# Recognizing barrier-to-autointegration factor with a helical minibinder

A protein surface that mixes hydrophobic side chains, charges and exposed backbone poses a problem of balance: a partner must cover the nonpolar parts without stranding polar groups away from water. The site considered here, formed by helices and loops of the DNA-binding protein barrier-to-autointegration factor, is such a surface.

Target sequence: MTTSQKHRDFVAEPMGEKPVGSLAGIGEVLGKKLEDKGFDKAYVVLGQFLVLKKDEDLFREWLKDTCGANAKQSRDCFGCLREWCDAFL

Starting binder, 92 residues: MEELVRRLRRIADRIIDIMKELFLDPEELRRYLHTHPDARREVDRLLNDAEDLLAELRRQMNEGTSENIKSAFVVYDHLFTRMRALEDMPNQ

Structure prediction before any mutation:
Amino acid sequence: MTTSQKHRDFVAEPMGEKPVGSLAGIGEVLGKKLEDKGFDKAYVVLGQFLVLKKDEDLFREWLKDTCGANAKQSRDCFGCLREWCDAFL
Amino acid sequence: MEELVRRLRRIADRIIDIMKELFLDPEELRRYLHTHPDARREVDRLLNDAEDLLAELRRQMNEGTSENIKSAFVVYDHLFTRMRALEDMPNQ
């Protein structure tokens, strides 16, 4: 289970104003659901990740409750944000 | 500049501790801050400090600044902007 190209692309540079769909694990369907709740940019989701103290269980449960992410999707998104933070924050 | 980023991180952690899990429910967050004026004042002070530090960090940054510092600036600028906006949401 290696990281995806989407994961590697995201963590390779500052996220800037990238859309929420740039996050590993977040495709168009999940991205729309997140946008509907005000999470339209990757940095907004990062803000939620930080508010949840980078806790894997809290973040993945929030993501599941918010946009219906499955276990793989929430794990990929969490890992993507964690690695980004380790590199840039 | 690394010290400025460390101070920004500490401020964010402190605000998050004050607000606990209330970021999940902005109406509850606004109600909490309205009913706990000492907490509201501390959050306002911390946000003011963070905004001052971000302004200082922006003044110091240039093309030679490390990518880590540039990325931290972007993230904390957006995070503190979001935190201020949550304070301003209408209270039910």

Each candidate carries one or two swaps and is compared with the working design, the best-ranked binder up to that point. All structures and binding effects are computational estimates that only experiments could confirm.

## R9->K and V74->L

Together, R9->K and V74->L may make the binder far more potent than the starting design. On binder helix 4, V74 has no lasting contact with the target, whereas the longer leucine lies against target G16, E17 and Y43. Nearby, binder S71 gains a hydrogen bond to the backbone of target G16.

On binder helix 1, R9 only grazes target L89, and its lysine replacement sits near the like charge of target K54. The leucine therefore looks the likelier source of the gain, although neither swap is tested alone. Both enter the working design.

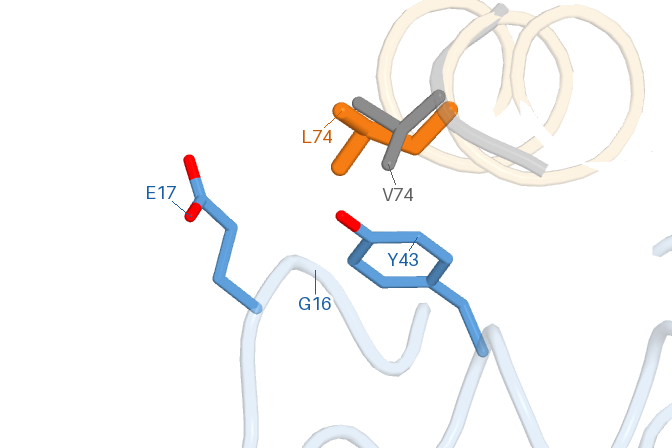
V74->L beside target G16, E17 and Y43, with the old side chain in gray, the new one in orange and target residues in blue. Each close-up shows one of several predicted models, with close polar atoms joined by dashes; some don't hold up in repeat predictions, and the text doesn't count them.

## L79->N

Carrying L79->N, the candidate is predicted to be a far weaker binder than the working design. L79, on binder helix 4, rests against target L50; with asparagine there, the binder cannot be placed reliably on the target. A small polar amide is presumably a poor partner for a leucine, offering less nonpolar surface and costing more to remove from water. L79 stays.

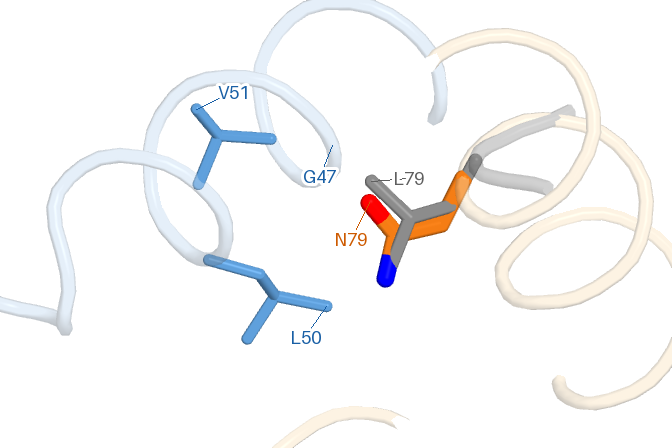
L79->N, shown with target G47, L50 and V51.

## K20->E and S71->Q

In the candidate with K20->E and S71->Q, the modelled interaction is weakened. Position 20, on binder helix 1, makes only glancing contact, with target K53 before the swap and with V51 as well afterward. Binder S71 hydrogen-bonds to the backbone of target G16 and touches W84. Glutamine keeps these contacts, reaches target P14 and M15, and also bonds to the M15 backbone.

Elsewhere, however, binder E67 parts from target P14 and binder L79 from target L50. The longer side chain may shift the helix, though the charge reversal at position 20 could also contribute. Neither swap is kept.

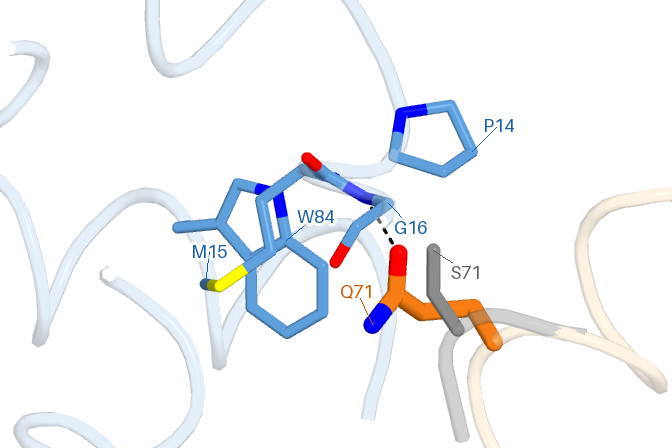
S71->Q among target P14, M15, G16 and W84.

## R82->S

Grafting R82->S onto the working design is expected to loosen its grip on the target. R82, on binder helix 4, forms a hydrogen bond to target Q48, while serine finds no stable partner. The short side chain apparently gives up that bond with nothing in this candidate to offset it, so the arginine is retained.

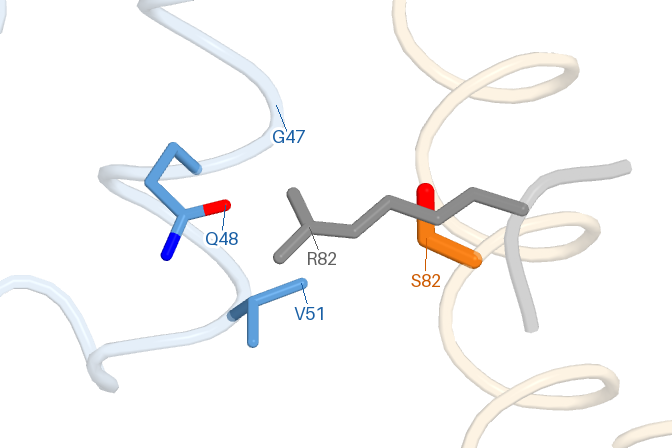
R82->S next to target G47, Q48 and V51.

## L74->K

With L74->K, the computed complex seems far more loosely bound. Binder L74 covers target G16, E17 and Y43, and lysine exchanges that packing for a salt bridge to E17. An ion pair at a surface competes with water, and here it probably repays little of the lost nonpolar contact. The working design keeps its leucine.

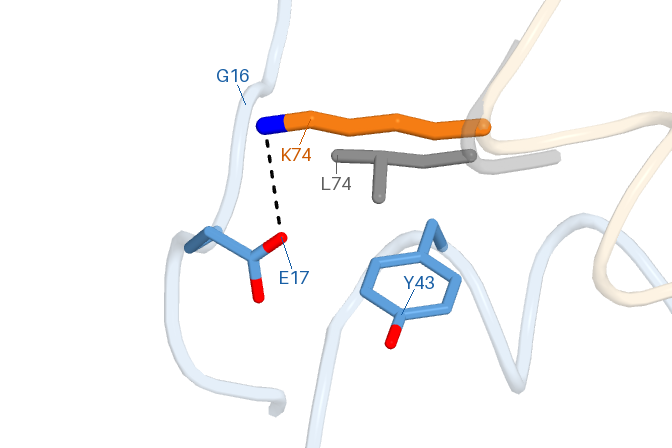
L74->K with target G16, E17 and Y43.

## S71->Y and Y76->W

S71->Y and Y76->W are predicted to render the binder much less potent. In the working design, S71 sits against target W84 and bonds to the G16 backbone, while Y76, also on binder helix 4, meets target L89. With both enlarged, no dependable bound arrangement emerges. Crowding is a plausible cause, especially where a ring replaces serine, but the two effects cannot be separated. Both swaps are dropped.

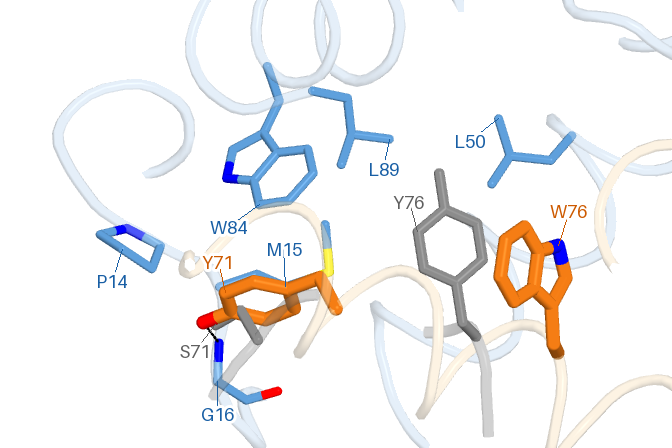
S71->Y and Y76->W, shown with target P14, M15, G16, L50, W84 and L89.

## F23->I and S71->L

Carrying F23->I and S71->L, the candidate is expected to bind far more weakly. F23, in a binder loop, leans on target V51, and binder S71 supplies the hydrogen bond to target G16. The candidate's position on the target is too uncertain to assign new contacts. Leucine adds bulk and lacks the serine hydroxyl, which may explain the loss, although removing the phenylalanine ring could matter too. The working design is unchanged.

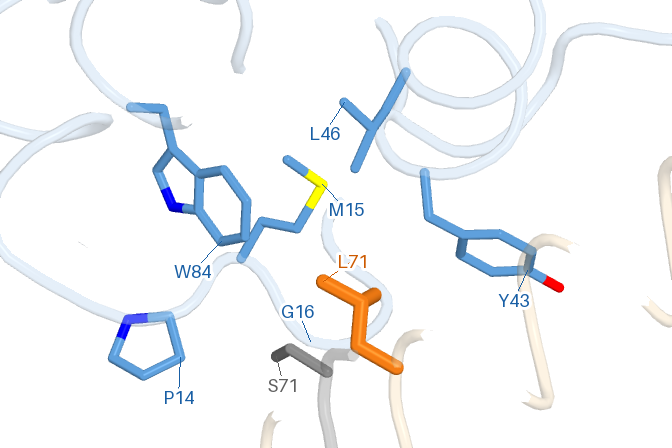
S71->L amid target P14, M15, G16, Y43, L46 and W84.

## N68->R

In the N68->R candidate, the predicted interaction is strengthened. N68, on binder helix 4, already touches target F88. Arginine keeps that contact and adds a hydrogen bond to the F88 backbone, a task suited to a long side chain tipped with donors. That bond probably accounts for the gain, which comes even though binder L79 eases away from target L50. R68 joins the working design.

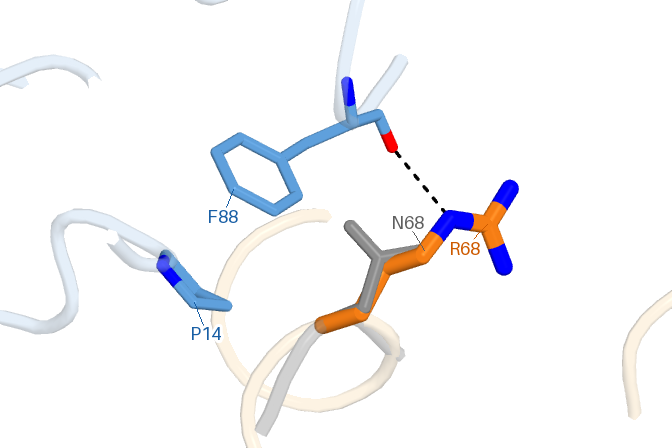
N68->R near target P14 and F88.

## R68->F

Placing R68->F in the working design loosens its modelled grip. Phenylalanine still lies against target F88, but its ring cannot donate the arginine's hydrogen bond to the backbone. Since asparagine, arginine and phenylalanine all contact F88, the polar bond appears to be what sets arginine apart. R68 remains.

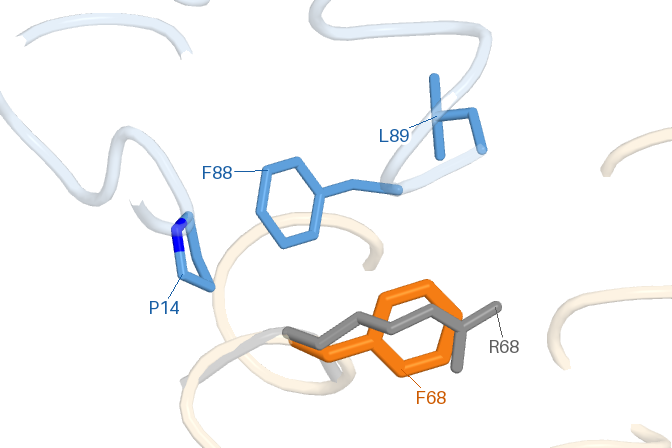
R68->F beside target P14, F88 and L89.

## Y76->K

With Y76->K, the complex is predicted to be much more loosely bound. The ring of binder Y76 lies against target L89, and the lysine candidate has no well-defined binding geometry. A flexible, charged chain is likely a poor substitute for a broad aromatic face beside a leucine. The swap is set aside.

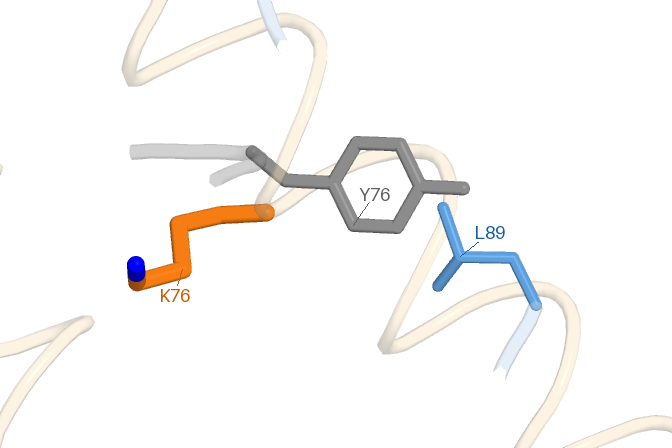
Y76->K with target L89.

## Y76->F and R82->T

Y76->F and R82->T may leave the binder about as potent as the working design. Phenylalanine preserves the contact with target L89, suggesting that the ring matters more than the tyrosine hydroxyl. Threonine, like serine before it, loses the hydrogen bond to target Q48 and makes no lasting contact of its own.

The contacts do not explain why that loss is tolerated here; phenylalanine may compensate, or threonine may suit the position better than serine. With no clear gain, Y76 and R82 stay.

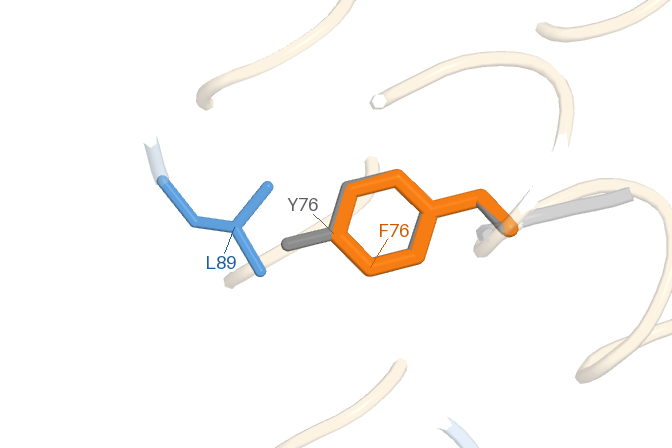
Y76->F alongside target L89.

## K9->I

Carrying K9->I, the binder is predicted to be little different from the working design. Lysine and isoleucine alike only brush target L89, so this helix 1 position seems peripheral. Binder Y76 picks up a contact with target L50, without evident benefit overall. K9 is retained.

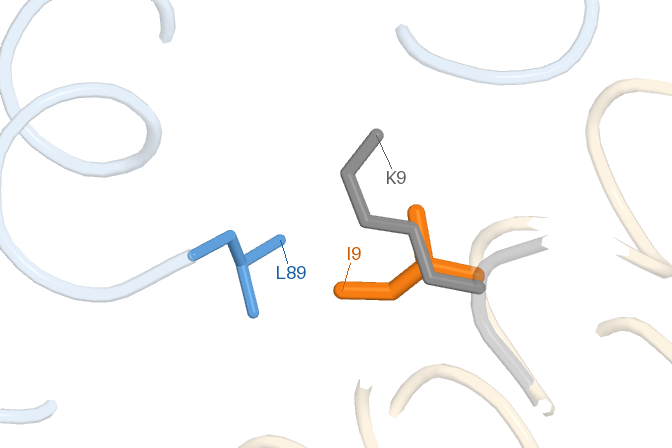
K9->I near target L89.

## E67->N and H78->F

In the candidate with E67->N and H78->F, the computed interaction is greatly weakened. Both positions lie on binder helix 4. Residue 67 touches target P14 before and after the swap, while phenylalanine keeps the histidine's contacts with target Y43 and V44 and extends to G47.

These contacts do not account for the loss. The larger, wholly nonpolar ring may fit less well, or the glutamate's charge may matter. Neither swap goes forward.

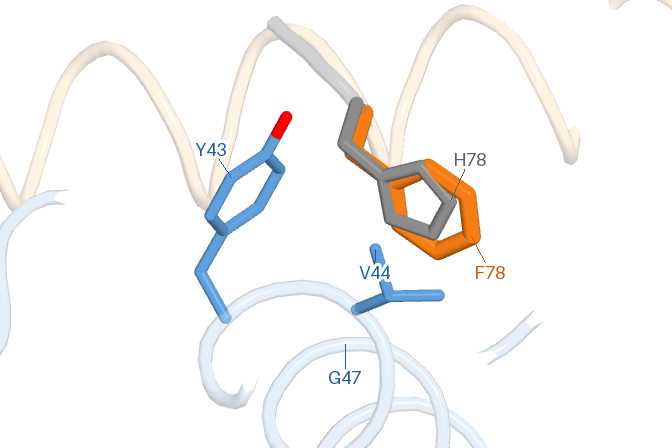
H78->F with target Y43, V44 and G47.

## H78->E

Grafting H78->E onto the working design is predicted to loosen its grip sharply. Glutamate still meets target Y43 and V44, but it brings a negative charge to largely nonpolar neighbors, probably at a cost in lost hydration. Binder R82 also gives up its hydrogen bond to target Q48 and settles against target F39. The histidine is kept.

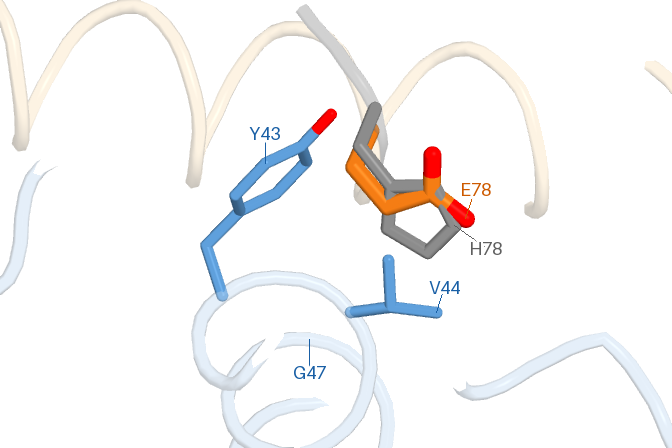
H78->E beside target Y43, V44 and G47.

## L74->K in the presence of R68

With L74->K, now applied to the working design that carries R68, the modelled complex again seems far more loosely bound. Packing against target G16, E17 and Y43 once more gives way to a salt bridge with E17. The agreement between the two backgrounds supports the inference that nonpolar coverage is worth more here than charge pairing. L74 stays.

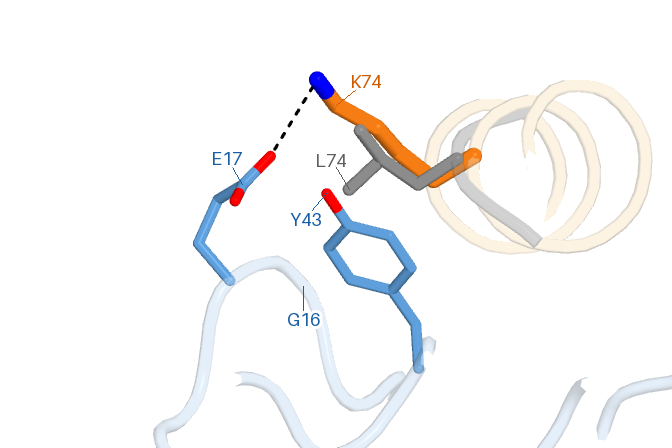
L74->K next to target G16, E17 and Y43.

## L79->Y

L79->Y is predicted to render the binder far more potent. In the working design, L79 only skims target G47, L50 and V51. Tyrosine packs against L50 and V51, and its larger ring plausibly fills space that leucine leaves open.

The neighboring interface also rearranges. On binder helix 1, K9, I16 and M19 gain contacts with target L89, K54 and K53, respectively. Binder I16 and F23 leave target V51, and binder L24 leaves target L52. The benefit may thus include a reseating of the binder as well as the ring's own contacts. The swap is adopted.

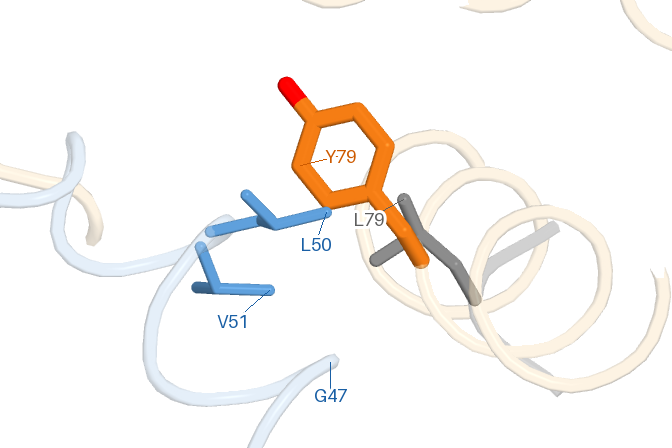
L79->Y, shown with target G47, L50 and V51.

## The resulting design

The best design of the series combines R9->K, N68->R, V74->L and L79->Y. It ranks far above the start in the predictions, and its interface is modelled with confidence.

Final sequence: MEELVRRLKRIADRIIDIMKELFLDPEELRRYLHTHPDARREVDRLLNDAEDLLAELRRQMNEGTSERIKSAFLVYDHYFTRMRALEDMPNQ

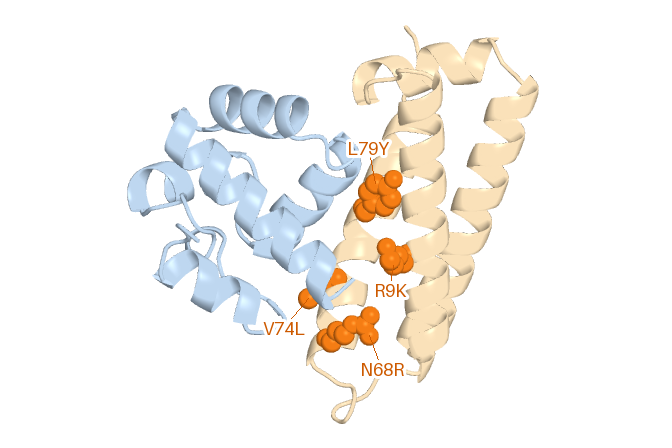
The whole final complex, with the target in pale blue, the binder in pale orange and the side chains that differ from the start as orange spheres.

## What the target asks of a binder

The predictions favor an interface carried by binder helix 4, with a hydrophobic middle: leucine at 74 against target Y43, valine at 75 against target Y43 and L46, an aromatic ring at 76 beside target L89, and tyrosine at 79 over target L50 and V51. Histidine is the preferred residue of those tried at 78, by target V44 and G47. Binder helix 1 and the following loop add support around target K53.

Hydrogen bonds flank this middle. Arginine at binder position 68 reaches the backbone of target F88, and serine at 71 bonds to that of target G16. Every candidate with a larger residue at 71 fares worse, though each also carries a second swap. Binder R82 bonds to target Q48, a contact that appears useful but not indispensable.

The predictions disfavor lysine at binder positions 74 and 76, glutamate at 78 and asparagine at 79, even where a salt bridge is on offer. They favor well-fitted nonpolar surface over the target's hydrophobic side chains, with hydrogen-bond donors placed where its backbone is exposed.